# Side-chain replacements in a nanobody against head decoration protein

The site on head decoration protein considered here is built largely from glycine, alanine, proline and threonine, in loops and adjoining strands. Such small residues offer little to grip, so a binder must combine close packing with hydrogen bonds to exposed backbone and uncharged polar groups. Nothing here is measured: all structures and outcomes are computed predictions.

Target sequence: MTVTAKPLIEGKLAENAQTTQYTATGVRTIIDKFTGNNSSGAPATLTINLVPSASAAGTSNQVVSKTLAAGETYTFPEVVGHVLAAGDFISTLAGTASAISIRSSGREIN

Starting nanobody: EVQLVESGGGLVQAGGSLRLSCAASGFTVRINDMYWYRQAPGKEREWVAAIVDDGSIFYADSVKGRFTISRDNSKNTVYLQMNSLKPEDTAVYYCNVNLPTSSGRSVSYWGQGTQVTVSS

Structure prediction before any mutation:
Amino acid sequence: MTVTAKPLIEGKLAENAQTTQYTATGVRTIIDKFTGNNSSGAPATLTINLVPSASAAGTSNQVVSKTLAAGETYTFPEVVGHVLAAGDFISTLAGTASAISIRSSGREIN
Amino acid sequence: EVQLVESGGGLVQAGGSLRLSCAASGFTVRINDMYWYRQAPGKEREWVAAIVDDGSIFYADSVKGRFTISRDNSKNTVYLQMNSLKPEDTAVYYCNVNLPTSSGRSVSYWGQGTQVTVSS
Repeated sequence: MTVTAKPLIEGKLAENAQTTQYTATGVRTIIDKFTGNNSSGAPATLTINLVPSASAAGTSNQVVSKTLAAGETYTFPEVVGHVLAAGDFISTLAGTASAISIRSSGREIN
Repeated sequence: EVQLVESGGGLVQAGGSLRLSCAASGFTVRINDMYWYRQAPGKEREWVAAIVDDGSIFYADSVKGRFTISRDNSKNTVYLQMNSLKPEDTAVYYCNVNLPTSSGRSVSYWGQGTQVTVSS
């Protein structure tokens, strides 16, 4: 058994399209941190799905939709601590392009 | 078809008031985040106010205490009450919504805008 601590999502701006950010490829993954920051001048919404392998992101696997005020940082307790089985993935949708940066870290277990 | 139609702009003296309306069709105002923006000549468009689906309200610092956003769900309409107007508030005011599409993308929709001119 090997446990590897690593970024799951390296820092980036969340896309205004439903986008796969991380897949637990051949591992079981525990999400330890997920941080979002709205650096734009207006409120912006981020939606996060934890999607089972071979499924599409949709309402059945959405874990949070959060509107961040201008300048707000949020640590997404709704996501932290969840386990991704092999093939499961993190998917995000920002309501506004170039507004919210995201970063996530966790442990891969194989 | 998604449409946003702003109205209520005009010429007003400094210290005066105006009420803008944004009539929406093709989607439901109550369950979506609704935004007001403005754009002064030669400047970039800037955010003014928002009312989100859970009823939470946000304002830009420059208008806080003077402007009030509200909605009337029975008329599918969003309002911006502007009090204590200053010449710096002169701009075209736009209503905005971001809606998901069937492709999983979020698309921005804008009205044509309504002119607000504040004279001293």

Numbering is sequential along each chain and follows no antibody scheme. In the starting model, binder Y35, W47, A50 and F58 gather around target P43, binder D33 hydrogen-bonds to target T45, and CDR3 runs alongside target N16 to Q18. This design is the first running best.

## 1. N98->G

Binder N98, in CDR3, only grazes target G95 and T96. If N98->G were made, binding would probably be compromised. The variant has no reliable pose and is dropped. Glycine may loosen the loop while removing what little contact there is.

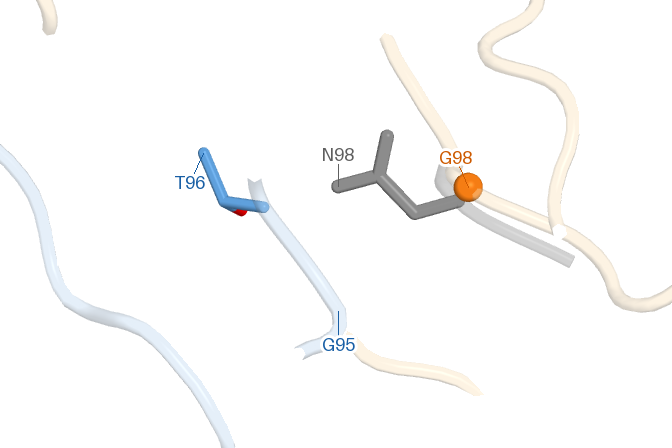
N98->G laid onto the earlier pose, with the old side chain gray, the new residue orange, and target G95 and T96 blue. Here and below, any dashes link polar atoms that lie close in one sampled model; the discussion ignores those that don't recur across predictions.

## 2. I31->D and V52->L

Binder I31, in CDR1, makes no steady target contact, and V52, in CDR2, brushes target T67. Scoring the pair suggests much poorer binding. No dependable pose emerges, so the contacts cannot show which replacement is responsible. Neither is kept.

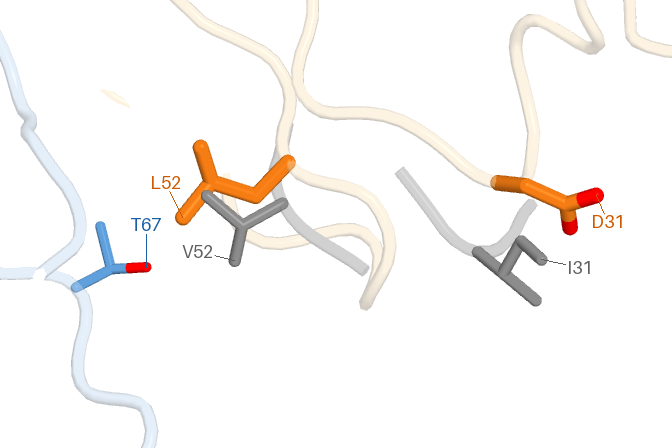
V52->L and I31->D, with target T67.

## 3. A50->P and S106->N

Binder A50, in CDR2, rests against target P43. Binder S106, in CDR3, pairs backbones with target N16 and lies against target G95, hydrogen-bonding to its backbone. In silico, these replacements should lower affinity sharply, and both are discarded. The binder's placement becomes uncertain. Proline may distort its strand, but that effect is not isolated.

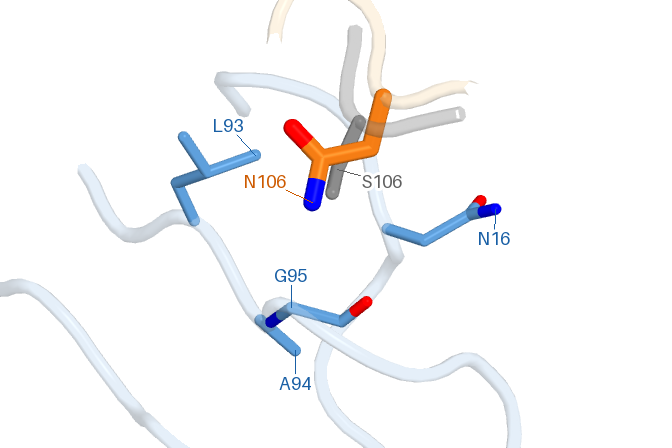
S106->N laid onto the earlier pose, with target N16, L93, A94 and G95.

## 4. R105->Y

Binder R105, in CDR3, lies against target A17. With R105->Y, the binder is predicted to hold the target about as firmly. Tyrosine keeps the A17 contact, and binder N98 gains a hydrogen bond to the backbone of target G95. The ring apparently substitutes for arginine's packing without improving on it, and R105 stays.

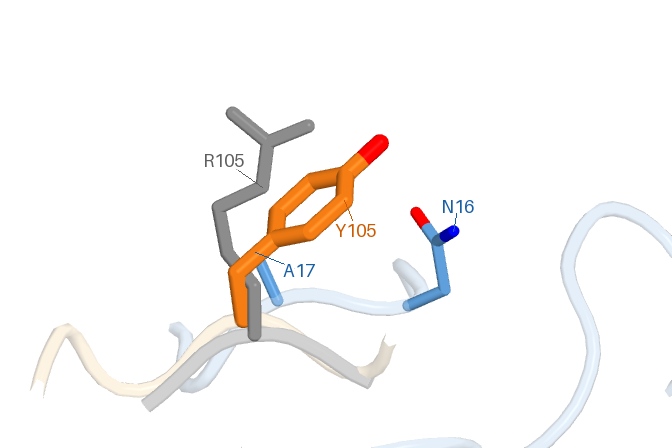
R105->Y, with target N16 and A17.

## 5. G104->D

Binder G104, in CDR3, shares a backbone hydrogen bond with target Q18. The G104->D variant's predicted affinity is lower than that of the running best. Its pose is unresolved, and glycine stays. The loop may favor a backbone shape that glycine adopts most easily.

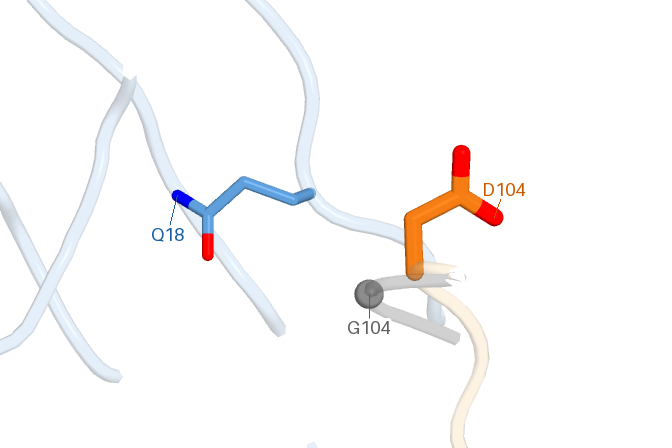
G104->D laid onto the earlier pose, with target Q18.

## 6. R105->L

This round puts leucine in place of binder R105, beside target A17. If the replacement were made, binding would probably be severely compromised. The model finds no convincing pose, and arginine stays. Arginine and tyrosine both have long reach, a flat group and a polar end, any of which leucine may be unable to replace.

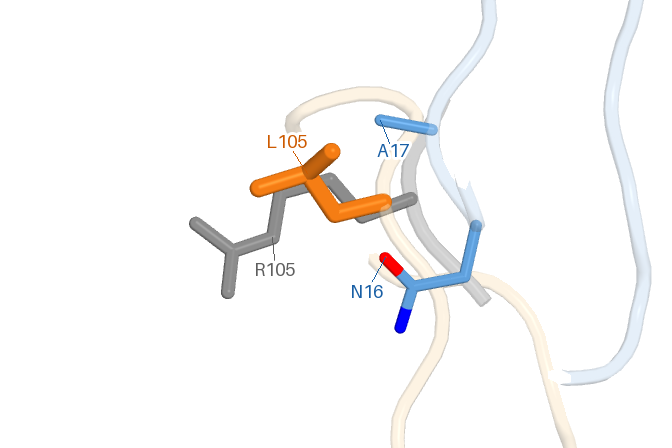
R105->L laid onto the earlier pose, with target N16 and A17.

## 7. A50->L and R105->L

Leucines replace binder A50, which touches target P43, and binder R105, which touches target A17. Scoring suggests poorer binding, and the pair, lacking a reliable pose, is dropped. The loss is milder than with R105->L alone, so it is no evidence that leucine at position 50 is harmful.

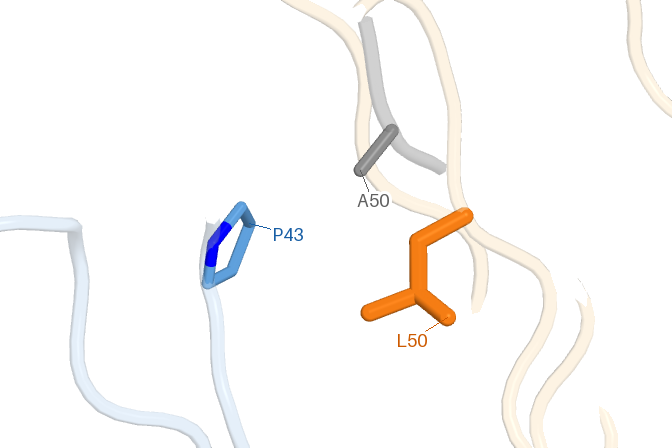
A50->L, with target P43.

## 8. V52->N and S106->R

Binder V52 lightly touches target T67, while binder S106 hydrogen-bonds to target N16 and G95. In silico, the two replacements should greatly lower affinity, and neither is retained. Without a trustworthy pose, the contacts do not explain the loss, and either change could cause it.

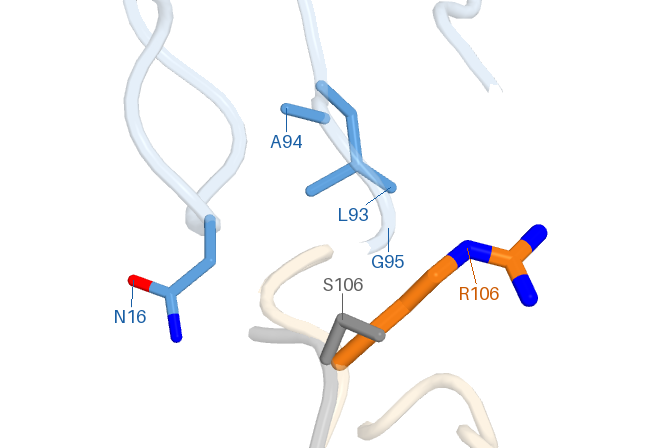
S106->R laid onto the earlier pose, with target N16, L93, A94 and G95.

## 9. A50->W

Tryptophan replaces binder A50, whose methyl group sits by target P43. With A50->W, the binder is predicted to hold the target far less firmly. No clear pose results, and alanine stays. The large indole probably crowds a spot where binder Y35, W47 and F58 already surround the proline.

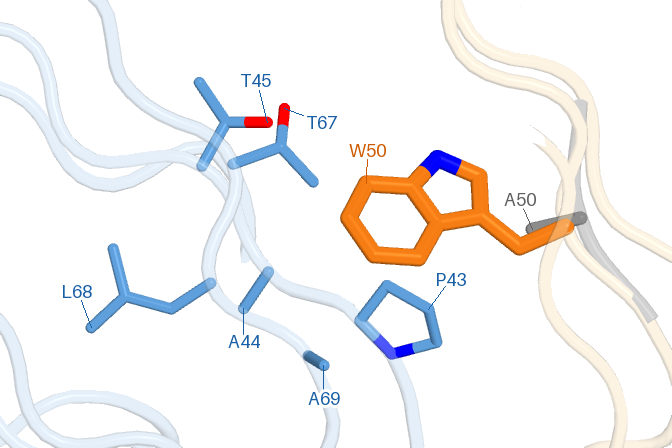
A50->W laid onto the earlier pose, with target P43 to T45 and T67 to A69.

## 10. Y35->S and S106->T

Binder Y35, in CDR1, presses on target P43 and hydrogen-bonds to its backbone; binder S106 engages target N16 and G95. The variant's computed affinity is far lower than that of the running best. It cannot be placed reliably and is dropped. Losing the tyrosine's ring and reach is a plausible cause, although threonine may contribute.

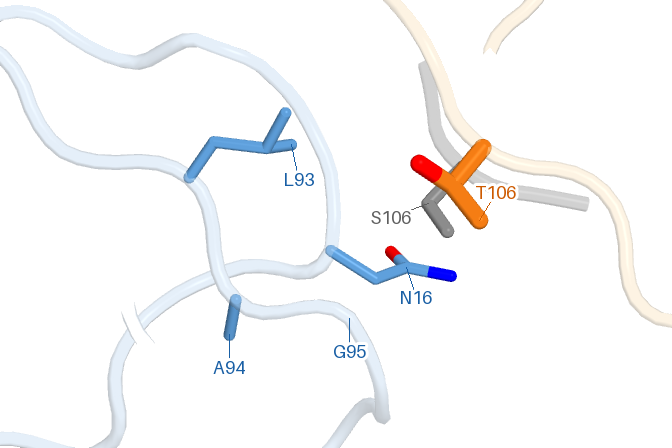
S106->T laid onto the earlier pose, with target N16, L93, A94 and G95.

## 11. D33->H

Binder D33, in CDR1, hydrogen-bonds to target T45. If D33->H were made, binding would probably suffer greatly. The pose becomes uncertain, and aspartate stays. A compact carboxylate is a good acceptor for a threonine hydroxyl, and the bulkier imidazole may not reproduce that geometry.

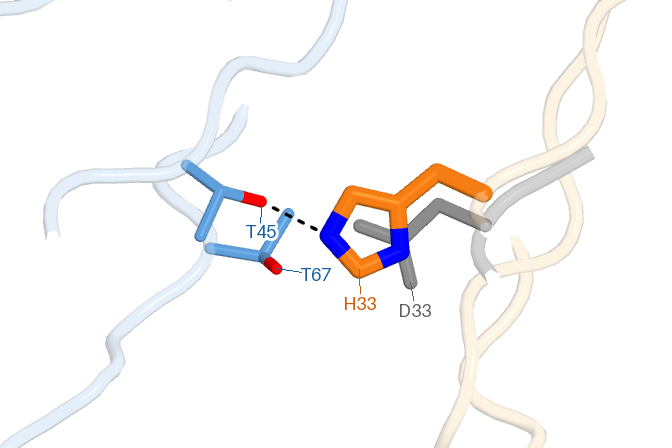
D33->H, with target T45 and T67.

## 12. N98->W

Tryptophan replaces binder N98, which scarcely reaches target G95 and T96. Scoring N98->W suggests better binding, and the variant becomes the running best. W98 lies against target T96 and A97, while hydrogen bonds from binder G104 to target Q18 and from binder S106 to target G95 disappear. Broader packing seems to outweigh those losses, consistent with the setback when glycine removes this side chain.

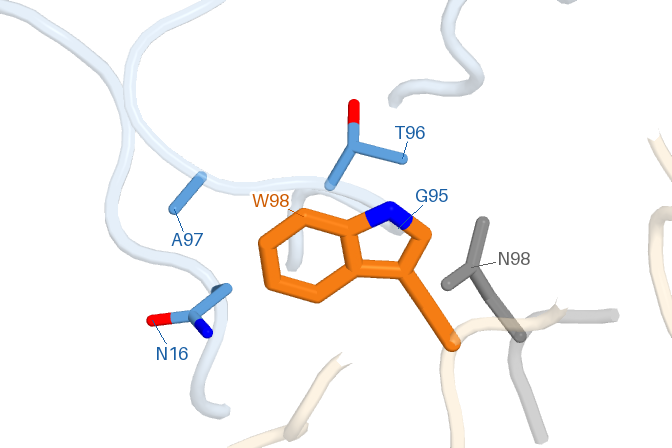
N98->W, with target N16, G95, T96 and A97.

## 13. G104->K

With W98 in place, binder G104 only skims target N16 and A17. In silico, G104->K should lower affinity steeply, so glycine stays. Lysine makes only marginal contact with A17, and binder A50 comes away from target P43. This distant loss suggests that the replacement shifts how the whole binder sits.

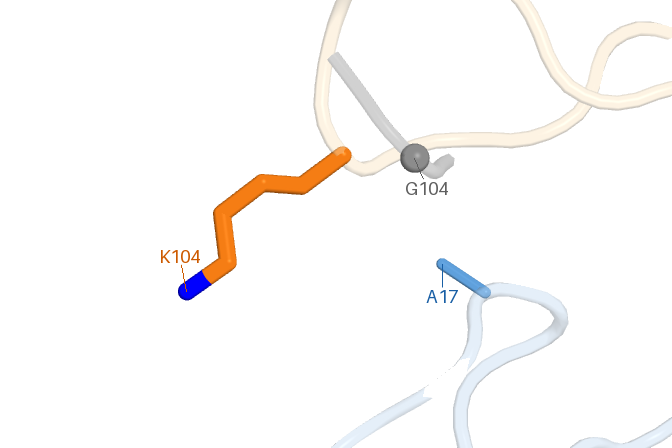
G104->K, with the old binder laid onto the new pose beside target A17.

## 14. S106->F

Binder S106 now hydrogen-bonds through its backbone to target N16. With S106->F, the binder is predicted to hold the target more firmly, and F106 joins W98 in the running best. The bonds to N16 persist, and the ring settles against target L93 and G95, probably covering nonpolar surface that serine leaves exposed. Asparagine, arginine and threonine may suit this patch less well, but each appears only alongside another replacement.

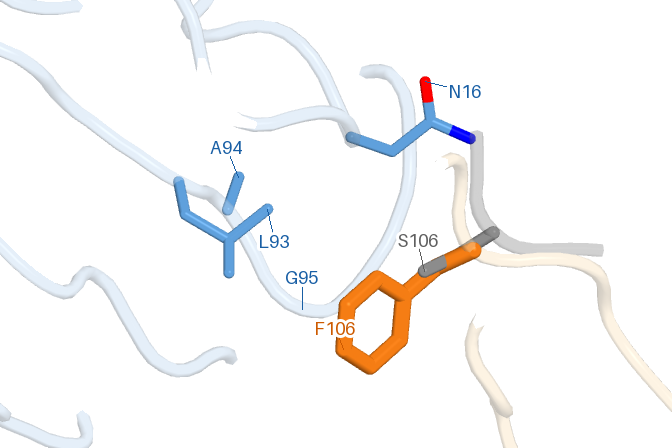
S106->F, with target N16, L93, A94 and G95.

## 15. G104->K alongside F106

Lysine again replaces binder G104, which still just brushes target N16 and A17. The variant's modelled affinity is lower than that of the running best, and glycine stays. Yet K104 pairs backbones with target Q18, leans on it and hydrogen-bonds to the backbone of target A57, while binder W98 gains contact with target N16. These gains do not explain the result, though a conformational preference for glycine would fit every replacement tried here.

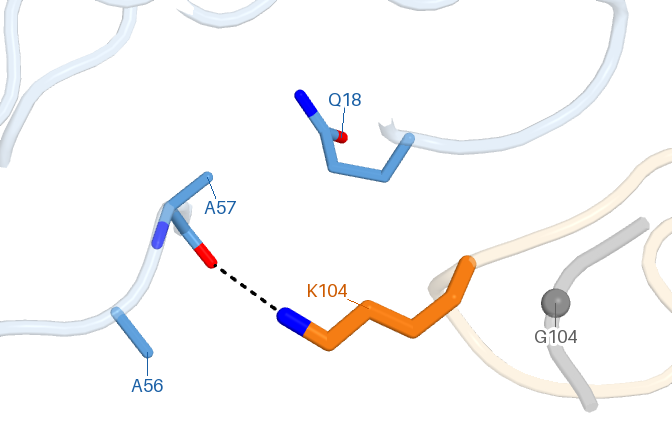
G104->K, with target Q18, A56 and A57.

## 16. D53->S and T101->D

Neither binder D53, in CDR2, nor T101, in CDR3, touches the target consistently. If both replacements were made, binding would probably be improved, and both enter the running best. The new residues also lack steady target contacts, so the interface offers no explanation. An effect on loop shape or charge distribution is possible, and neither replacement can be credited alone.

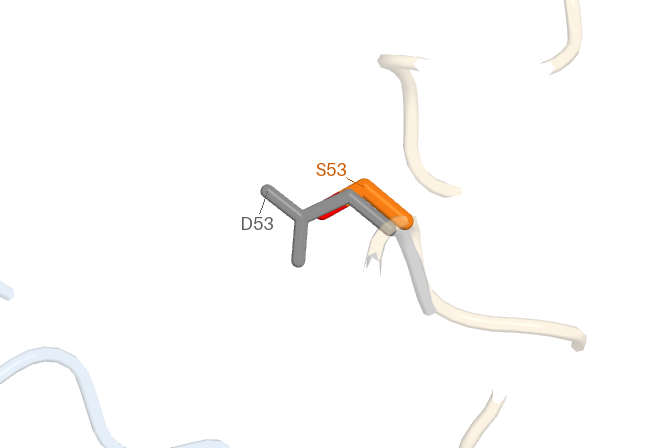
D53->S, with no target residue close enough to draw.

## 17. F106->S

Serine returns in place of binder F106, which covers target L93 and G95 and hydrogen-bonds to target N16. Scoring F106->S suggests much poorer binding, and phenylalanine stays. Serine merely grazes target N16 and A97, and binder R105 loses both a hydrogen bond to N16 and its packing against target A17. The ring therefore appears to hold the neighboring stretch of CDR3 in place.

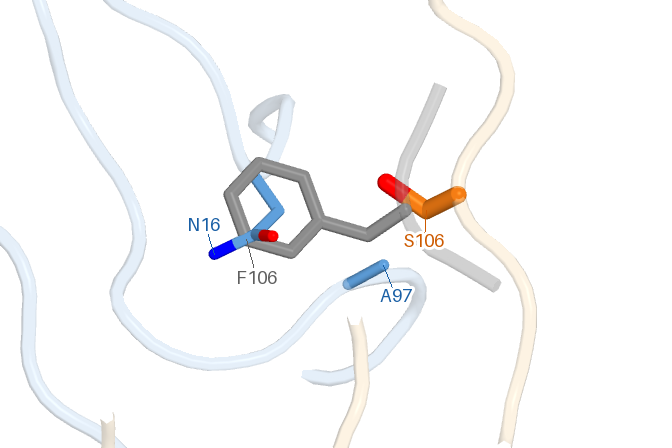
F106->S, with the old binder laid onto the new pose beside target N16 and A97.

## What the target asks of a binder

The overall best design carries D53->S, N98->W, T101->D and S106->F. It is predicted to bind far better than the starting nanobody, and its interface is modelled with confidence.

Final sequence: EVQLVESGGGLVQAGGSLRLSCAASGFTVRINDMYWYRQAPGKEREWVAAIVSDGSIFYADSVKGRFTISRDNSKNTVYLQMNSLKPEDTAVYYCNVWLPDSSGRFVSYWGQGTQVTVSS

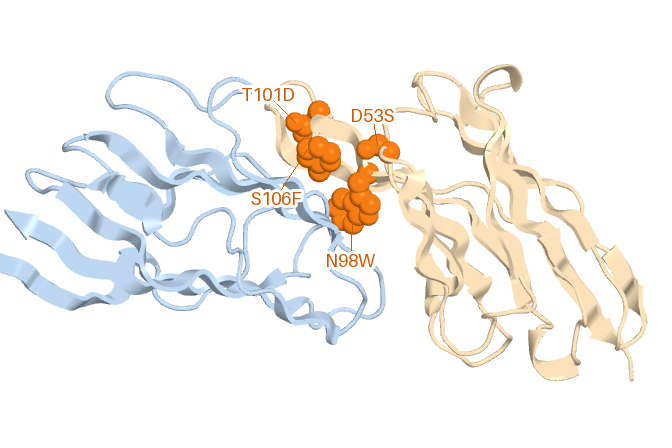
The final complex, with the target pale blue, the binder pale orange and side chains that differ from the start as orange spheres.

The predictions favor aromatic side chains spread over the target's small residues. In one patch, binder Y35, W47 and F58 surround target P43 together with the small A50, while binder V52 meets target T67 and binder D33 offers a carboxylate to target T45. In the other, binder W98 covers target T96 and A97, and binder F106 covers target L93 and G95. Target N16 is held by hydrogen bonds from binder R105 and the F106 backbone. Position 105 accepts arginine or tyrosine, and position 104 fares best with glycine. S53 and D101 are supported only as a pair.

The predictions argue against histidine at binder position 33, tryptophan at 50, glycine at 98, aspartate or lysine at 104, leucine at 105 and a return to serine at 106. Extra contacts alone do not ensure better predicted binding: the gains traceable to single replacements come from aromatic rings laid against target L93 to A97.